# Side-chain replacements in a minibinder for a fatty-acid binding protein

Our target was the cytosolic fatty-acid binding proteins domain-containing protein from Noctuidae.

Target sequence: MAFLNKNYTFSKQENFDGFLKAVGIPDDKIAKLQNFAPDQKIVQDGDSYVIHTAGPEGPKQIKFQSGVEFDDVIGTDKTPIKTKYTVDGNTVIQNISSDKGSAVFKREFVGDDLIVTITSDKWDGVAKRYYKAA

Starting minibinder: GYFIFTYSVEVEFDSREDMLKFRDDQLEIVRDMKDANKYGRILNMRIAMERLPDGTYVFSLRVTIRFEER

This is the structural model for those sequences.
Amino acid sequence: MAFLNKNYTFSKQENFDGFLKAVGIPDDKIAKLQNFAPDQKIVQDGDSYVIHTAGPEGPKQIKFQSGVEFDDVIGTDKTPIKTKYTVDGNTVIQNISSDKGSAVFKREFVGDDLIVTITSDKWDGVAKRYYKAA
Amino acid sequence: GYFIFTYSVEVEFDSREDMLKFRDDQLEIVRDMKDANKYGRILNMRIAMERLPDGTYVFSLRVTIRFEER
């Protein structure tokens, strides 16, 4: 898989502030949070994958097996979630659920581009975040 | 022990005002990330702001932060 072991750097985004508002992020936090844009890299570790990225408190590594749900936290308030990453060719789909709703982060790796498409059951819109291989 | 972390962005803007607001947000993000760890230390920070011939503005940032494990 050509996307493995490549570092992807944030380039631009569409409607991510709308997604954040729809899932209940306060307006005073949206401006900064929408601009939080760490790199990401996915490596393979046996039957598992590891995402190297960052959270608000520094580096974060997320180890997963394709199709296997696990518990995690997101955001500065460490909201509990259940999440599942499914790897299918050059697509990695993350399903997220919490007591506040659900979201889908679809990662599509095309050439040197990574396009993350974001939807939620709490929102009619679609957000996108765009990354380029460094 | 400790570990080294790099945070970087490179983004284009149509206006200088938007670029400067993005810069201020990035500096706050970096500060908050460092302060989340008692022994966090910024080792290097490089900021570039350019106006291209077509009138667009480019902001880039590269920050290296050392974190100590507890």
């Amino acid at each position: 898989m050509a996307f493995l072991n490549k570092n992807y750097t944030f380039s631009k985004q569409e409607n991510f502030d709308g997604f954040l508002k729809a899932v209940g992020i306060p307006d005073d936090k949206i401006a900064k949070l929408q601009n939080f844009a760490p790199d990401q890299k996915i490596v393979q570790d046996g039957d598992s994958y590891v995402i190297h990225t960052a959270g608000p408190e520094g580096p974060k590594q997320i180890k997963f097996q394709s199709g296997v749900e696990f518990d995690d936290v997101i955001g500065t308030d460490k909201t509990p979630i259940k999440t599942k990453y499914t790897v299918d060719g050059n697509t990695v789909i993350q399903n997220i659920s919490s007591d506040k709703g659900s979201a889908v982060f679809k990662r599509e790796f095309v050439g040197d581009d990574l396009i993350v498409t974001i939807t939620s059951d709490k929102w009619d819109g679609v957000a996108k975040r765009y990354y380029k291989a460094a | 022990g400790y570990f080294i972390f790099t945070y970087s962005v490179e983004v284009e803007f149509d206006s200088r005002e938007d670029m400067l607001k993005f810069r201020d947000d990035q500096l706050e993000i970096v500060r908050d990330m460092k302060d989340a760890n008692k022994y966090g230390r910024i080792l290097n920070m490089r900021i570039a702001m350019e106006r291209l011939p077509d009138g667009t503005y480019v902001f880039s940032l590269r920050v290296t932060i050392r974190f100590e494990e507890r």

Every structure and binding change you will meet here was computed rather than measured.

## 1. Asp25Glu

Against the starting design, our first baseline, Asp25Glu likely lost on predicted binding. In the binder's helix, Asp25 had hydrogen-bonded to target Asn35. Glutamate kept the charge but added a methylene, and the variant could not be placed confidently on the target. Perhaps that bond needed the shorter reach.

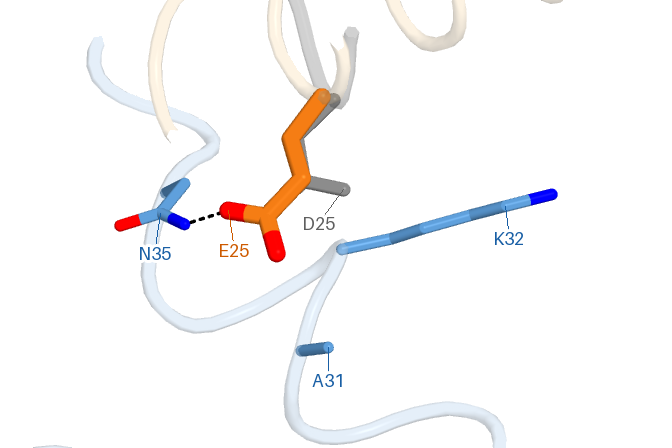
Asp25Glu, with the old side chain gray, the new one orange, and target Ala31, Lys32 and Asn35 blue. Here and below, any dashes link polar atoms that lie close in one sampled model; the text goes by what most predictions agree on, which may be fewer bonds.

## 2. Val11Asn

With Val11Asn applied, modelled binding was greatly reduced. Val11, on the binder's first strand, had rested against target Phe10, and with asparagine no reliable complex emerged. We can infer that the aromatic ring suited a compact, nonpolar neighbour better than an amide.

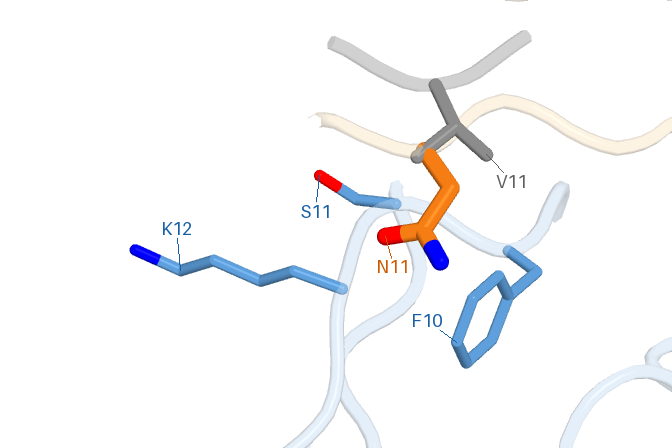
Val11Asn beside target Phe10, Ser11 and Lys12.

## 3. Phe67Gln

When Phe67Gln was made, binding was predicted to be poorer. From the binder's third strand, Phe67 had covered Gly58 and Pro59 in a target loop. Glutamine left the docking uncertain, possibly because glycine and proline offered a surface better matched by a flat ring than by a flexible polar chain.

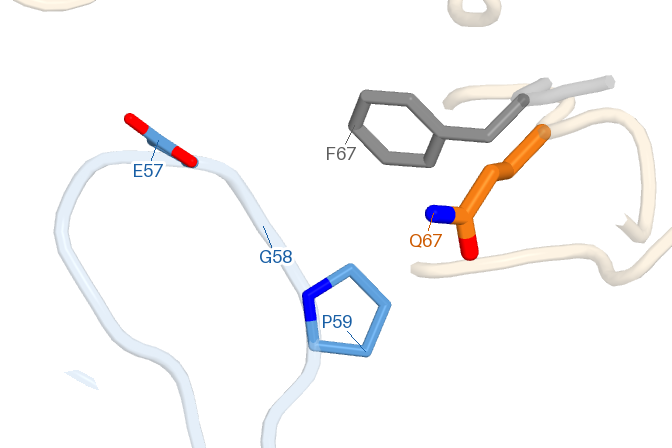
Phe67Gln, laid onto the earlier design's pose, with target Glu57, Gly58 and Pro59.

## 4. Val11Arg

Against the baseline, Val11Arg lost heavily on computed binding. Valine's contact with target Phe10 again gave way to an unresolved arrangement. Arginine, long and charged, presumably matched neither the shape nor the chemistry of this spot.

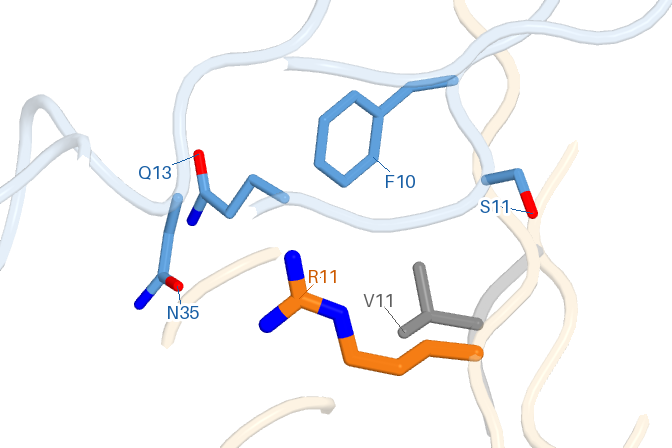
Val11Arg with target Phe10, Ser11, Gln13 and Asn35.

## 5. Ser8Thr

With Ser8Thr applied, predicted binding was maintained. Ser8, on the binder's first strand, had hydrogen-bonded to target Asp39, whereas threonine only grazed target Thr9, Ala37 and Asp39. Either that bond mattered little, or threonine's preference for strands made up for it. The baseline kept serine.

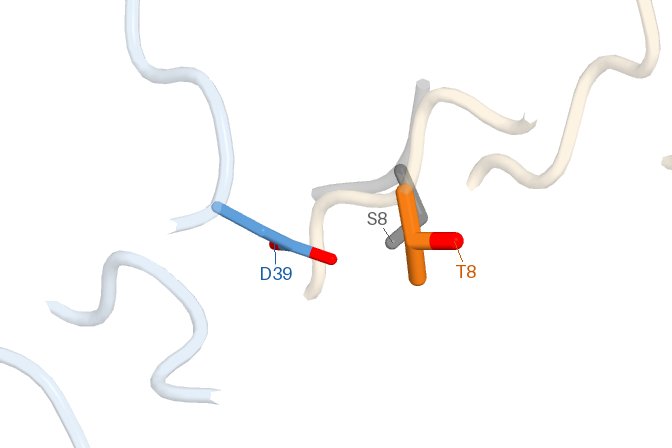
Ser8Thr next to target Asp39.

## 6. Val11Leu

Once Val11Leu was made, expected binding was far poorer. Leucine was nonpolar, like the valine that had met target Phe10, yet it yielded no trustworthy complex. So hydrophobicity was apparently not enough. Taken together, the replacements here suggested a need for valine's small size and strand-favoring beta branch.

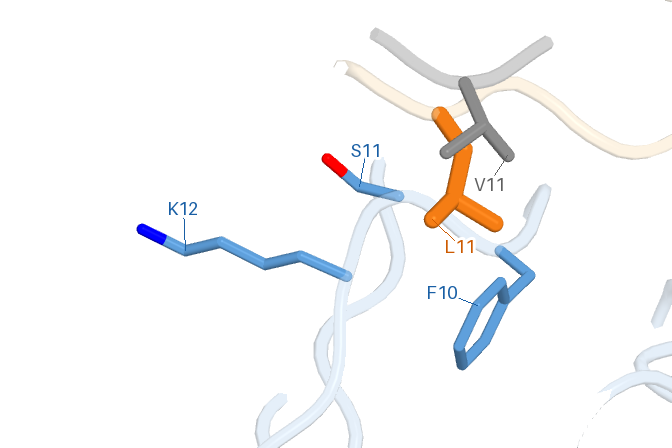
Val11Leu beside target Phe10, Ser11 and Lys12.

## 7. Met33Val

Against the baseline, Met33Val lost by a wide margin in the predictions. Met33 had reached from the binder's helix to target Glu57 and Gly58; with valine, the binder's placement became doubtful. Valine may have been too short here, and its beta branch was probably a liability in a helix.

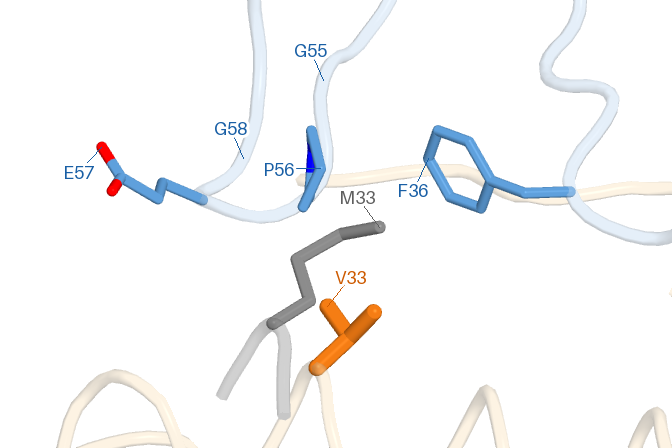
Met33Val with target Phe36 and the stretch from Gly55 to Gly58.

## 8. Met33Trp

With Met33Trp applied, computed binding was reduced. No dependable structure showed what became of methionine's contacts with target Glu57 and Gly58. A plausible reading was that the rigid indole was too bulky to settle between the binder's helix and that loop.

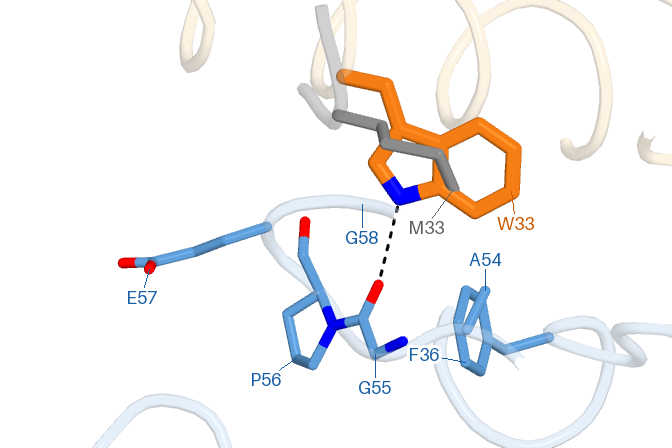
Met33Trp with target Phe36 and the stretch from Ala54 to Gly58.

## 9. Glu10Lys

When Glu10Lys was made, binding was predicted to be better, and this variant became the baseline. On the binder's first strand, glutamate and lysine alike only brushed target Phe10 and Ser11. Elsewhere, binder Tyr7 gained contact with target Ala37. Reversing the charge may have helped at longer range or shifted the strand, but the local contacts did not explain the gain.

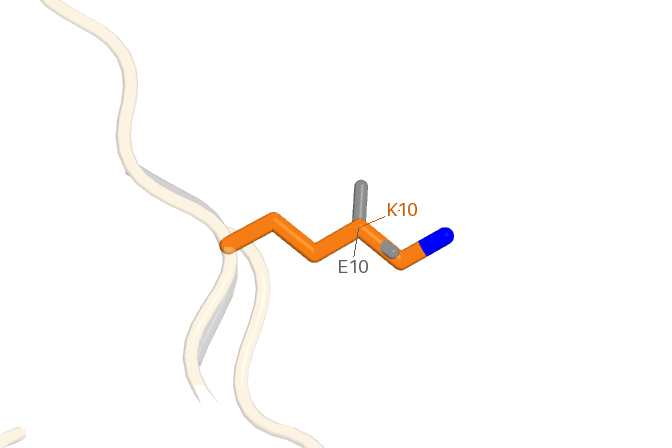
Glu10Lys, with no target residue near enough to be drawn.

## 10. Ile29Phe

Against this new baseline, Ile29Phe likely tied on modelled binding. In the binder's helix, Ile29 had leaned on target Lys32 and Phe36, and phenylalanine reached Asn35 as well. Binder Asp25 also gained packing against target Lys32 and Asn35, but binder Tyr7 lost a hydrogen bond to the backbone of target Ala37. These changes may have cancelled, and isoleucine stayed.

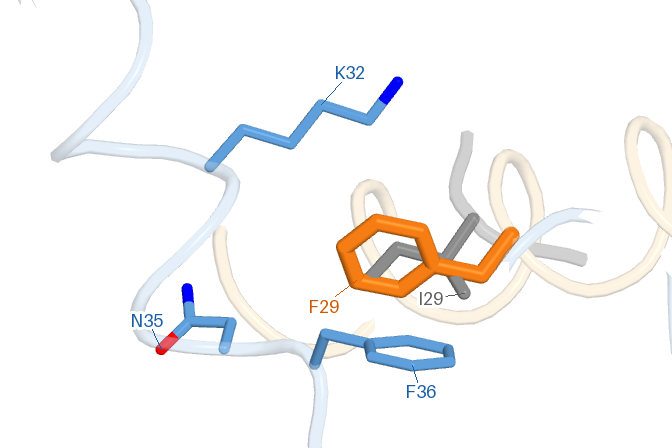
Ile29Phe among target Lys32, Asn35 and Phe36.

## 11. Phe3Leu

With Phe3Leu applied, predicted binding was enhanced, so leucine joined Lys10 in the baseline. Both side chains, early in the binder's first strand, lay against target Pro59. The unchanged contact left the reason open, although the smaller leucine may have fitted the proline more comfortably.

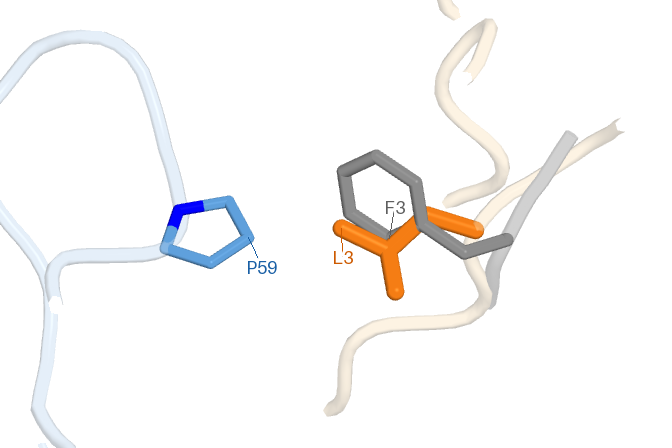
Phe3Leu beside target Pro59.

## 12. Ile29Phe

When Ile29Phe was made on the baseline carrying Leu3, expected binding was comparable. The ring again added target Asn35 to isoleucine's contacts with Lys32 and Phe36, and binder Asp25 again settled against target Lys32 and Asn35. This time, binder Phe67 lost touch with target Gly58. It looked like another even trade, and the replacement was not kept.

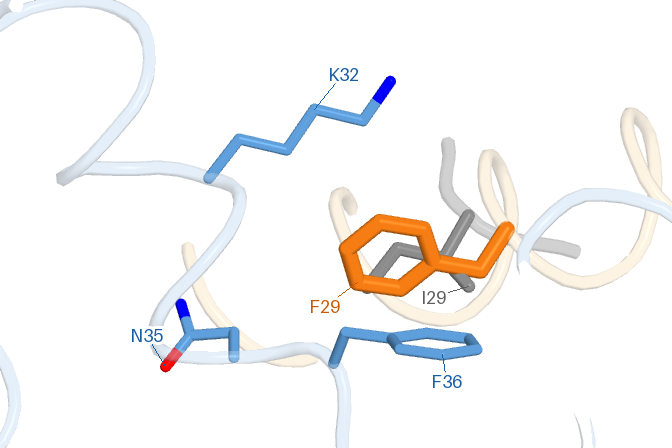
Ile29Phe with target Lys32, Asn35 and Phe36.

## 13. Met33Leu

Against the baseline, Met33Leu likely won on computed binding, and it was carried forward. By then, the helix's methionine touched target Phe36, Glu57 and Gly58; leucine retained only Phe36.

But notice what happened along the binder's first strand. Ser8 gained a backbone hydrogen bond to target Asp39, Val9 met target Phe10, and Lys10 bonded to that same phenylalanine backbone to backbone, as paired strands do. Leucine, medium-sized and comfortable in helices, may have let the whole binder seat itself better, which neither valine nor tryptophan had done on the earlier baseline.

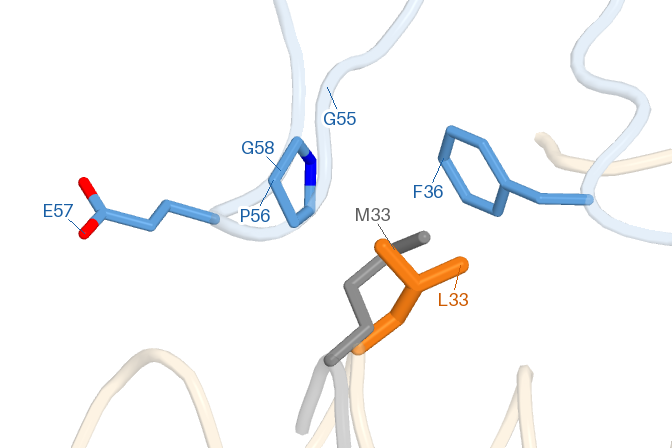
Met33Leu with target Phe36 and the stretch from Gly55 to Gly58.

## 14. Ile29Phe

With Ile29Phe applied to the baseline carrying Leu33, modelled binding was sharply reduced. Isoleucine already reached target Lys32, Asn35 and Phe36, so phenylalanine found no new partner, while binder Leu33 lost its contact with target Phe36. Binder positions 29 and 33 sat about a helical turn apart, and the ring may have crowded leucine where flexible methionine had adapted. A replacement's effect evidently depended on its neighbours.

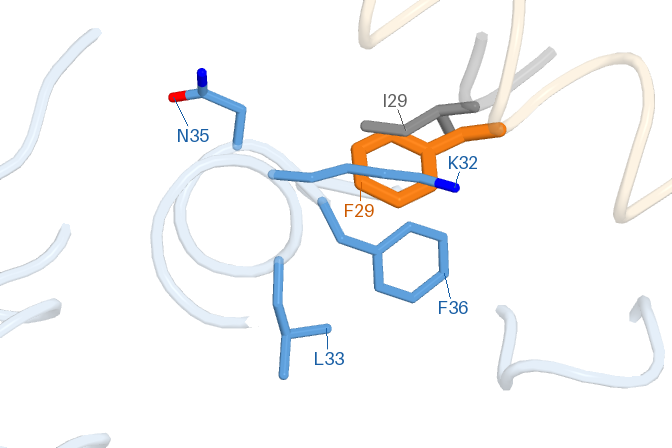
Ile29Phe with the target's Lys32, Leu33, Asn35 and Phe36.

## 15. Glu28Gln

When Glu28Gln was made, binding was predicted to be comparable. In the binder's helix, Glu28 had lain against target Lys32 and formed a salt bridge with it. Glutamine made no lasting target contact, and binder Asp32 lost its own bridge to that lysine. These charge pairs apparently contributed little, as often happens where water competes for them. Glutamate remained in the baseline.

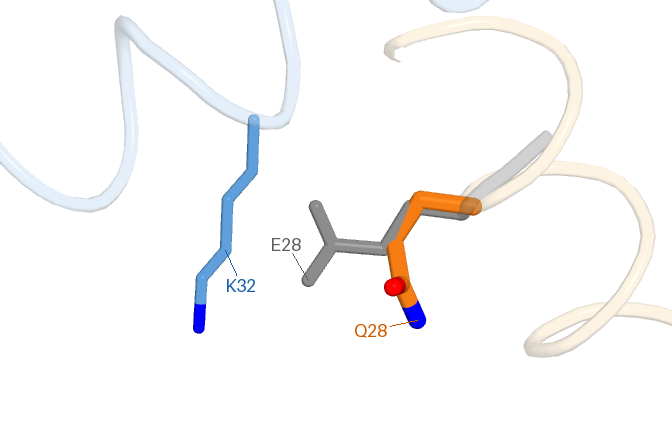
Glu28Gln near target Lys32.

## 16. Lys10Ala

Against the baseline, Lys10Ala lost heavily on predicted binding. Yet alanine preserved the backbone hydrogen bond between the binder's first strand and target Phe10, so the contacts offered no explanation. Lysine had now outperformed both glutamate and alanine, suggesting a role for its positive charge or its somewhat greater ease in a strand.

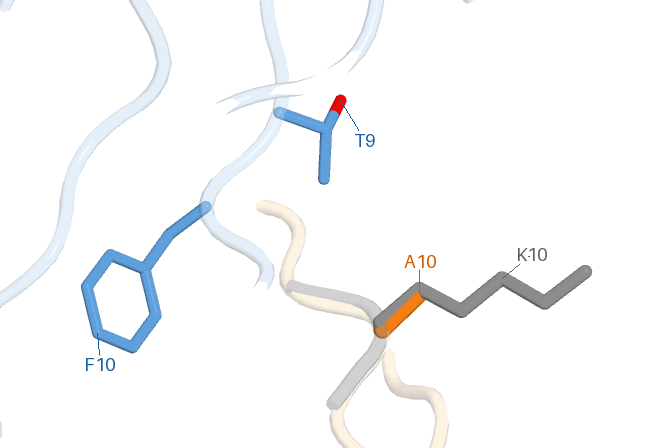
Lys10Ala beside target Thr9 and Phe10.

## The resulting design

The best design overall carried Glu10Lys, Phe3Leu and Met33Leu. It was predicted to bind far better than the start, with moderate confidence in its modelled interface.

Final sequence: GYLIFTYSVKVEFDSREDMLKFRDDQLEIVRDLKDANKYGRILNMRIAMERLPDGTYVFSLRVTIRFEER

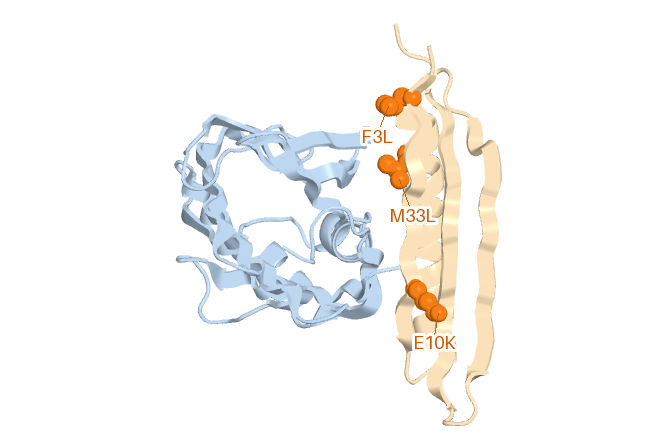
The final complex, with the target pale blue, the binder pale orange, and the side chains changed by Phe3Leu, Glu10Lys and Met33Leu as orange spheres.

So what did this target want from a binder? Along the binder's first strand, the predictions favored a small, beta-branched valine at 11 against target Phe10, and lysine at 10, where the backbones paired. Around target Pro59, they favored nonpolar cover, with leucine at binder position 3 and phenylalanine at 67. In the helix, they preferred a short aspartate at 25 for target Asn35, and Ile29 together with Leu33 against target Phe36.

Binder Phe5, Tyr7, Val9, Phe22, Gln26 and Ala36 also lined the interface but were never varied, while Ser8 and the salt bridges to target Lys32 looked negotiable. The predictions argued against asparagine, arginine or leucine at binder position 11, glutamate or alanine at 10, glutamate at 25, glutamine at 67, valine or tryptophan at 33, and phenylalanine at 29 once leucine occupied 33.